The binder covered a patch of a Chloroflexota hydrogenase maturation protease that was formed mostly by loops. Leucines, glycines and a tryptophan lay there among polar and charged side chains. All structures and outcomes described here came from computation, not measurement.

Target sequence: MSFAYHKEEKAQKPADIKKIVILGVGNLLLKDEGVGIHVLRALKDAPLPTDVDLELIDGGTSPNVFYLLEGADKLIIIDAVAGGSDPGSIYRFRANDIAVESKHIFSIHQIGLLEGLKMMEHMESKRKDVVIIGVEPKEIGWGLELSSDLQQKIPQIVEVVLQGITEEARKC

Starting binder sequence: PFRLSPRLRETIKRVLGYQIDDDDDGEVDIDFDALAAAVKKGKSRPLSYMIAYEQGDDEEFLRRLVEALRRA

A model of the two together, with the target as the first chain:
């Protein structure tokens, strides 16, 4: 019986491997508000790069996932963002860009998450590479299914996330 | 009967106003018609961030919960 092989990854933490966390947030019970979770589920079935320490986290609606981000070099957050574009539009921006965009397009949960990230950077004395991938919702209401518009966009959103995993931060 | 995460149990009790017996902390029987009635009686639609769930929550329960919430 191979009991030693449950869940734990191989000890793949040489000092040079980047740790990347992909955090899906949102409410799975509210149709398109759950798009971050649906993308995360699709990623689990996708071929993922093996040259990084990659962790996929379902953050749900919880504001207290910050301890799970400890030690991450890069964070990719997937969430619904009501930016005023056509349904299924994909936004990509860094955490610092939020101050330029009005806070009215973000929920209280999103604002709290971003404030927690700023605090974590301060406490760790190290800047994390934080990318937010937002998806414009169409239908919000009780339901586990995405709107057809967003469902059709899942492969494209997954591709954007995968590009974010392999994209180097040019500032170094 | 369903096994519910602590956060989901608390959400059902406090946000949706449905009584759950605290003595049986692992499994609960949910009358989804009564749940929908409790939500409707509350007069307020729960905001999305008030409904919390955890990874590993029973997906069949979540489906039944959503159906009940739709009816409310």
């Amino acid at each position: 019986m191979s009991f030693a092989y449950h869940k734990e990854e191989k000890a793949q933490k040489p000092a040079d491997i980047k740790k990347i966390v992909i955090l899906g947030v949102g409410n799975l019970l509210l149709k398109d508000e759950g798009v971050g979770i649906h993308v995360l589920r699709a990623l689990k079935d996708a071929p993922l790069p093996t040259d990084v320490d990659l962790e996929l986290i379902d953050g749900g609606t919880s504001p207290n996932v910050f301890y799970l981000l400890e030690g991450a070099d890069k964070l990719i957050i997937i969430d619904a963002v009501a930016g005023g574009s056509d349904p299924g539009s994909i936004y990509r921006f860094r955490a610092n860009d939020i101050a330029v965009e009005s806070k009215h397009i973000f929920s209280i949960h999103q604002i709290g998450l971003l404030e927690g990230l700023k605090m974590m950077e301060h406490m760790e004395s190290k800047r994390k590479d934080v990318v937010i991938i937002g998806v414009e919702p169409k239908e919000i209401g009780w339901g586990l299914e995405l709107s057809s518009d967003l469902q059709q966009k899942i492969p494209q959103i997954v591709e954007v996330v995968l590009q974010g995993i392999t994209e180097e931060a040019r500032k170094c | 009967p369903f096994r519910l995460s602590p956060r989901l149990r608390e959400t059902i009790k406090r946000v949706l106003g449905y009584q759950i017996d605290d003595d049986d902390d692992g499994e609960v029987d949910i009358d989804f018609d009564a749940l929908a009635a409790a939500v409707k009686k509350g007069k307020s639609r729960p905001l999305s961030y008030m409904i919390a769930y955890e990874q590993g929550d029973d997906e069949e329960f979540l489906r039944r919960l959503v159906e009940a919430l739709r009816r409310a």

The starting binder, a 72-residue miniprotein, met the target mainly through its third and fourth helices. These lay against the target's loops around Leu29, Thr61 and Trp142, with Arg41 and Asp58 nearby. Each design was made from the best one so far, the baseline, and compared with it. Substitutions always refer to the binder.

## Design 1: positions 40 and 49

Lys40→Val + Tyr49→Glu replaced residues in helices 2 and 3 that had no steady contact with the target. Predicted binding was much stronger, and this design became the baseline. Glu49 lay against the target's Thr61 and hydrogen-bonded to it, despite the nearby like charge of the target's Glu33, while Val40 only grazed Trp142. The binder also shifted, so that its Val39 reached Trp142 and its Arg45 formed a salt bridge with Glu33. Its Ser48 traded a backbone hydrogen bond to the target's Asn27 for one through the side chain. These new polar contacts may explain the gain, but neither substitution was tested alone.

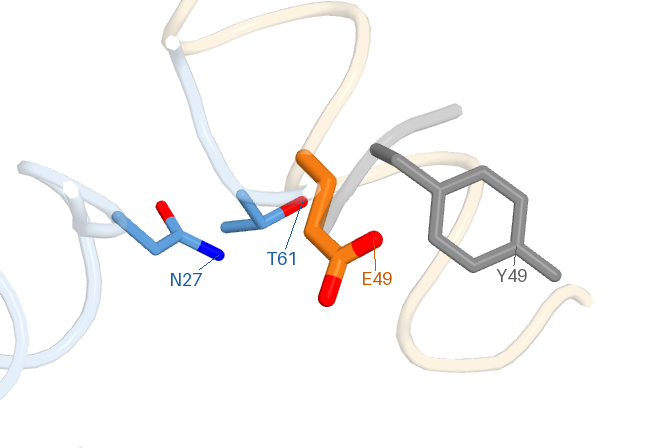
Tyr49→Glu near the target's Asn27 and Thr61, with the old binder laid onto the new pose, the old side chain in gray, the new one in orange and target residues in blue. Dashes in these pictures mark polar contacts in a single prediction; the text goes by what most predictions agree on, which may be fewer bonds.

## Design 2: position 52

Ala52→Ser added a hydroxyl to a helix 3 residue that rested on the target's Leu29. The computed binding weakened sharply. Ser52 merely brushed the target's Asp58, and the binder moved, losing the Arg45 salt bridge and the contacts of its Ser48 with Asn27 and Trp142. A hydroxyl is costly to bury against a leucine, which probably made even this small change disruptive.

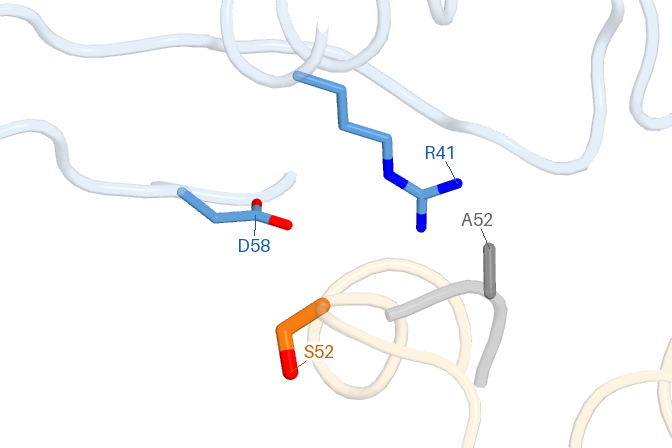
Ala52→Ser with the target's Arg41 and Asp58, the old binder laid onto the new pose.

## Design 3: positions 53 and 66

Tyr53→Asn + Val66→Ser altered a ring that lay on the target's Asp58 and Gly60, and a helix 4 side chain that sat against its Gly143 and Leu144. The pair gave much weaker predicted binding. Asn53 hydrogen-bonded to the target's Thr61, but the binder's Glu49 lost its own bond to that residue, and Ser66 kept only Leu144. Small polar side chains seemed a poor exchange for the lost packing, though either could have been responsible.

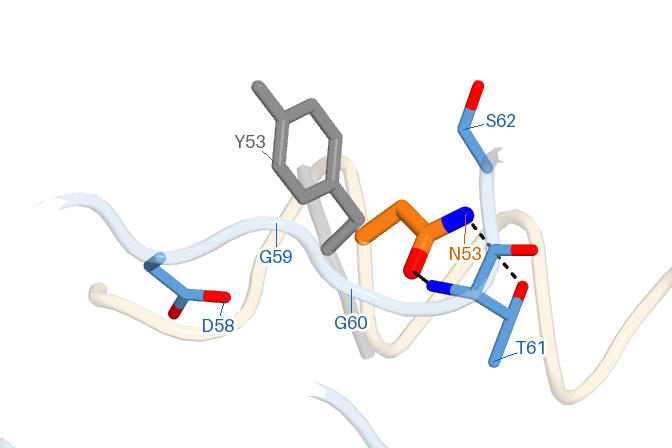
Tyr53→Asn beside the target's stretch from Asp58 to Ser62.

## Design 4: positions 62 and 65

Leu62→Phe + Leu65→Gly changed helix 4 leucines that contacted the target's Leu144 and Leu29, respectively. Binding was predicted to be far weaker, and no reliable bound arrangement emerged. Glycine removes a side chain and tends to destabilize helices, while phenylalanine may have crowded its site, but these explanations could not be separated.

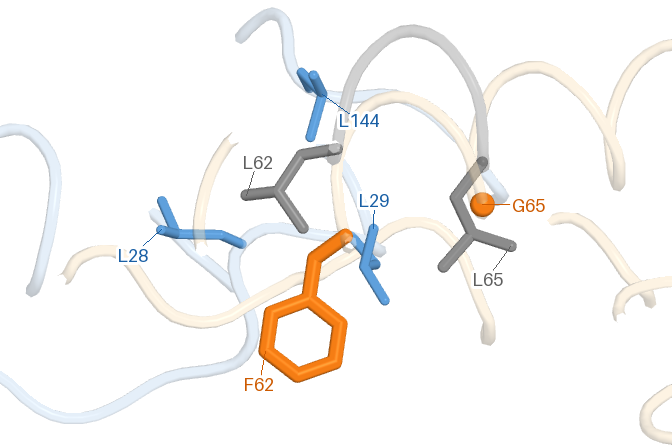
Leu62→Phe + Leu65→Gly laid onto the baseline pose, with the target's Leu28, Leu29 and Leu144.

## Design 5: positions 45 and 62

In Arg45→Ser + Leu62→Val, the original arginine paired with the target's Glu33 and the leucine leaned on its Leu144. Predicted binding fell steeply, and the binder could not be placed with confidence. Serine cannot form a salt bridge, and valine is shorter than leucine and less suited to a helix, so both may have contributed.

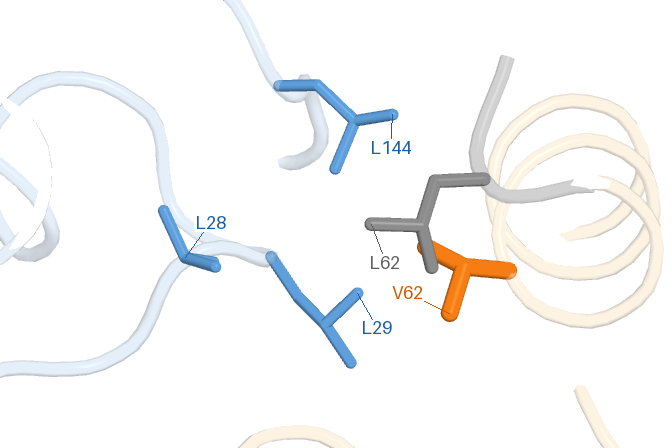
Leu62→Val with the target's Leu28, Leu29 and Leu144.

## Design 6: position 66

Val66→His replaced the valine that sat against the target's Gly143 and Leu144. On its own, it made the modelled binding much weaker and left the binder's position uncertain. Since glycine lets a partner approach the backbone closely, the site probably lacked room for a larger, polar ring.

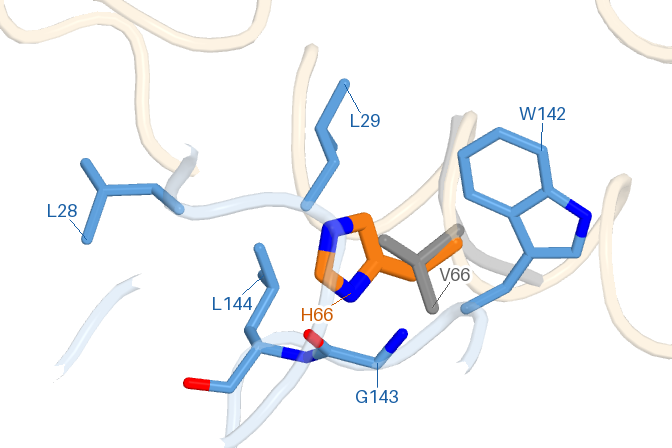
Val66→His laid onto the baseline pose, with the target's Leu28, Leu29 and Trp142 to Leu144.

## Design 7: positions 43 and 49

Lys43→Asn + Glu49→Gly changed a loop residue with no lasting target contact and the glutamate bonded to the target's Thr61. The result was a large drop in predicted binding. Asn43 made no steady contact either, and Gly49 only skimmed the target's Asp58. The binder shifted, losing the Arg45 salt bridge and the Ser48 hydrogen bond. Position 49 was the likelier cause, as glycine both removed the link to Thr61 and could have loosened helix 3.

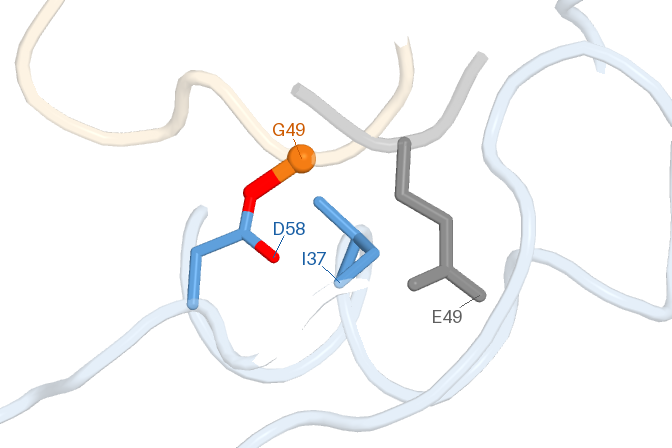
Glu49→Gly with the target's Ile37 and Asp58, the old binder laid onto the new pose.

## Design 8: positions 62 and 70

Leu62→Thr + Arg70→Tyr involved the leucine on the target's Leu144 and an arginine near the end of helix 4. That arginine hydrogen-bonded to the target's Trp142 backbone and paired with its Glu145, although it also lay near its Lys31. Much weaker binding was predicted, with no dependable pose. Lost hydrophobic surface and lost charge pairing were both plausible causes. As in designs 4 and 5, Leu62 had not been changed alone.

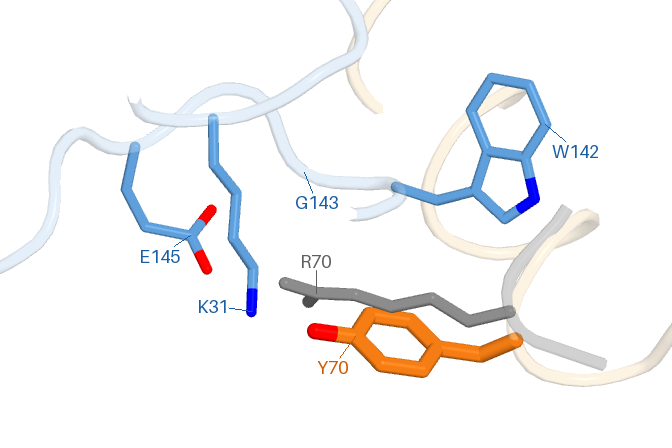
Arg70→Tyr laid onto the baseline pose, with the target's Lys31, Trp142, Gly143 and Glu145.

## Design 9: positions 49 and 53

Glu49→Ser + Tyr53→Lys replaced the helix 3 residues that engaged the target's Thr61 and its Asp58 and Gly60. Together they weakened predicted binding greatly. In the shifted complex, Ser49 made only glancing contact with Asp58 and Gly60, and Lys53 held no steady contact. Serine was probably too short to take over the glutamate's role, and lysine offered no flat face for the glycine-rich loop.

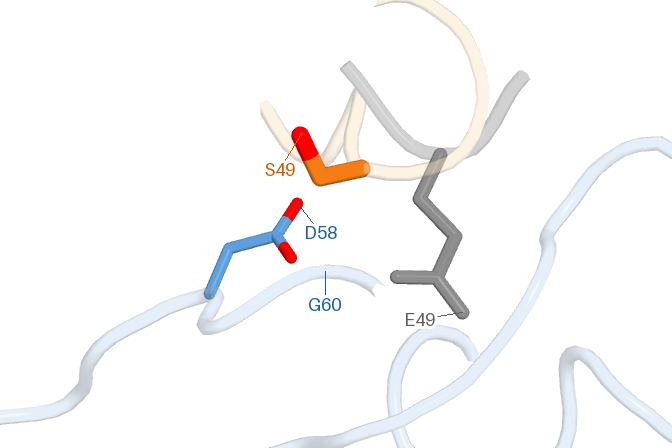
Glu49→Ser with the target's Asp58 and Gly60, the old binder laid onto the new pose.

## Design 10: positions 53 and 70

Tyr53→Lys + Arg70→Asp again replaced the ring on the target's Asp58 and Gly60, this time with the arginine that reached its Trp142 and Glu145. Predicted binding was weaker. Lys53 scarcely met Asp58, forming no salt bridge despite the opposite charges, and Asp70 only brushed Trp142. The loss was milder than in design 9, which shared Lys53, hinting that Glu49 mattered more than Arg70.

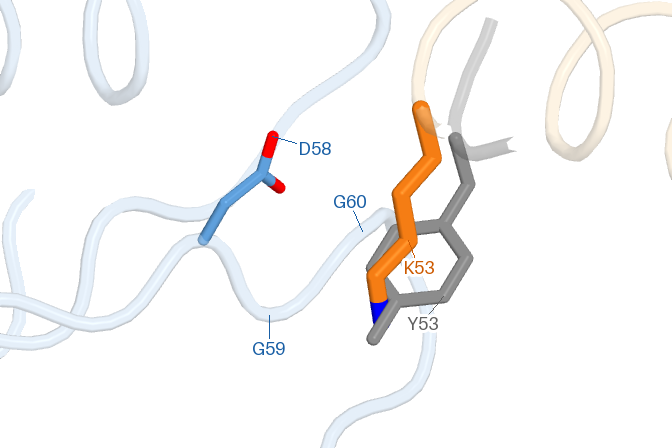
Tyr53→Lys beside the target's Asp58, Gly59 and Gly60.

## Design 11: positions 49 and 65

Glu49→Lys + Leu65→Phe reversed the charge of the residue bonded to the target's Thr61 and enlarged a leucine on its Leu29. This design too bound more weakly in the prediction. Both new side chains kept their packing partners, but the hydrogen bond to Thr61 disappeared, as did the Arg45 salt bridge and the Ser48 hydrogen bond. Removing the like charge near the target's Glu33 brought no net benefit, perhaps because the hydrogen bond was worth more, although Phe65 may also have interfered.

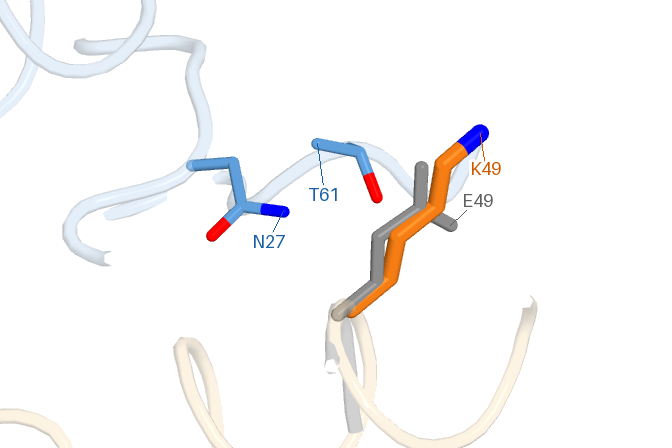
Glu49→Lys near the target's Asn27 and Thr61.

## Design 12: positions 49 and 52

Glu49→Ile + Ala52→Ile put branched hydrophobic side chains where the binder had touched the target's Thr61 and Leu29. Computed binding became far weaker. Neither isoleucine found a steady contact, and the displaced binder again lost its Arg45 and Ser48 interactions. Isoleucine could not hydrogen-bond to Thr61 and may have been too bulky at position 52, where serine had also fared poorly.

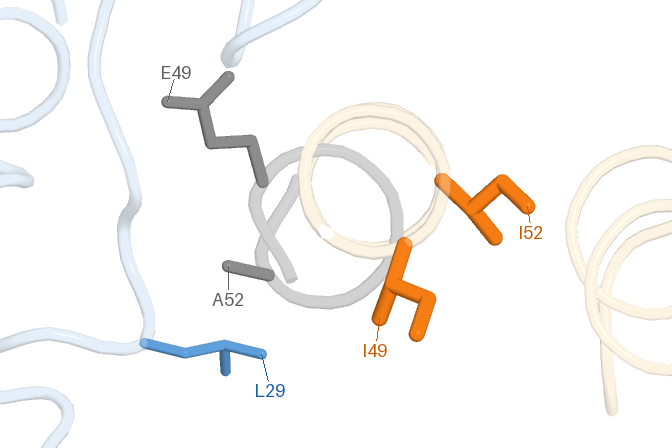
Glu49→Ile + Ala52→Ile with the target's Leu29, the old binder laid onto the new pose.

## Design 13: position 45

Arg45→Tyr changed only the helix 3 residue that paired with the target's Glu33. A large loss of predicted binding followed. Tyr45 had no stable partner, the binder moved, and its Ser48 and Glu49 lost their hydrogen bonds. The salt bridge therefore appeared to help hold the neighbouring polar contacts in register, consistent with design 5.

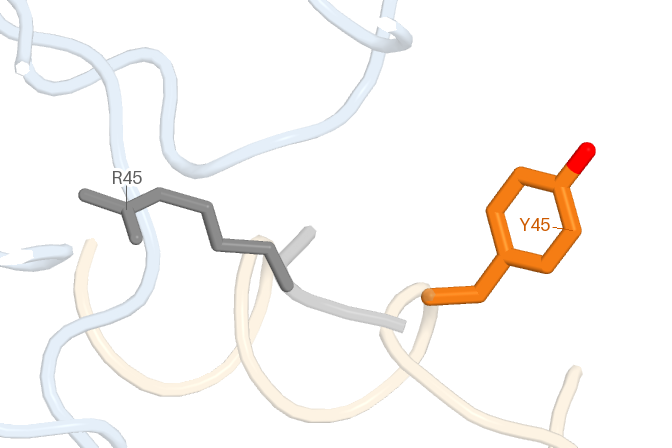
Arg45→Tyr, with the old binder laid onto the new pose and no target residue close enough to draw.

## Design 14: positions 39 and 57

Val39→Thr + Asp57→His changed a helix 2 valine on the target's Trp142 and a loop residue that grazed its Arg41. Predicted binding was essentially unchanged, and the baseline was retained. Thr39 stayed on Trp142, now joined by the binder's Val40, while His57 remained as marginal as the aspartate. Threonine's similarity in shape to valine probably preserved the fit.

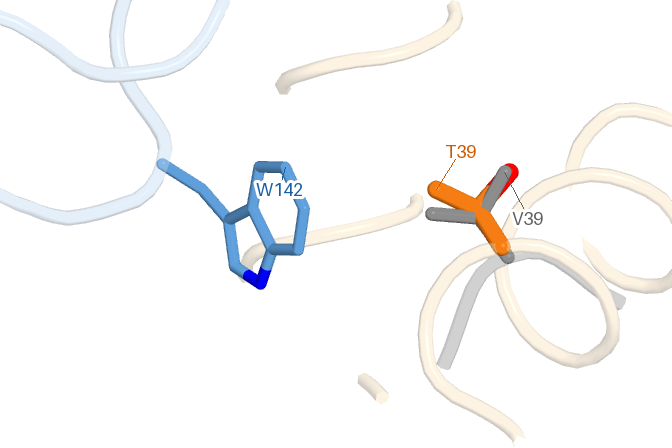
Val39→Thr against the target's Trp142.

## Design 15: position 56

Gly56→Arg added a side chain in the loop between helices 3 and 4, where the binder's backbone hydrogen-bonded to the target's Arg41. Binding was predicted to be stronger, and the substitution was kept. Arg56 preserved that backbone bond, lay against the target's Asp58 and formed a salt bridge with it. The gain most likely came from adding a complementary charge without giving up an existing contact.

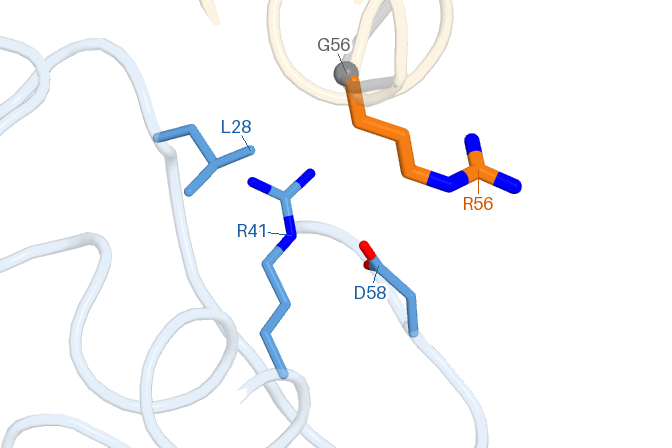
Gly56→Arg with the target's Leu28, Arg41 and Asp58.

## What the predictions favored

Design 15 was the best overall, carrying Lys40→Val + Tyr49→Glu + Gly56→Arg. Its modelled interface was confident, and its predicted binding was much stronger than that of the starting binder.

Final binder sequence: PFRLSPRLRETIKRVLGYQIDDDDDGEVDIDFDALAAAVVKGKSRPLSEMIAYEQRDDEEFLRRLVEALRRA

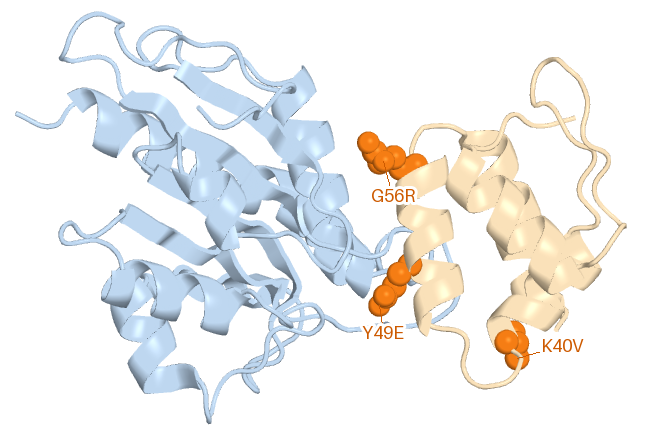
The final complex, with the target in pale blue, the binder in pale orange and the side chains that differ from the start as orange spheres.

The predictions favored closely fitting nonpolar side chains over the target's Leu29 and its loop from Trp142 to Leu144. Single substitutions supported a small alanine at binder position 52 and a compact valine at 66. The evidence for leucines at 62 and 65, and for a tyrosine at 53 over the glycine-rich loop, came only from paired changes. The binder's Ile51 and Leu69 completed this surface but were never varied, while position 39 appeared to accept valine or threonine.

Around that core, the favored binder offered Glu49 to the target's Thr61, Ser48 to Asn27, Arg56 to Asp58 and Arg70 to the Trp142 backbone. Arg45 was also worth keeping, although its salt bridge to Glu33 was not among the final model's main contacts. The changes to avoid were those that put polar or bulky groups into the tight nonpolar sites, introduced glycine into the contacting helices, or removed the charged side chains that appeared to hold helix 3 in place.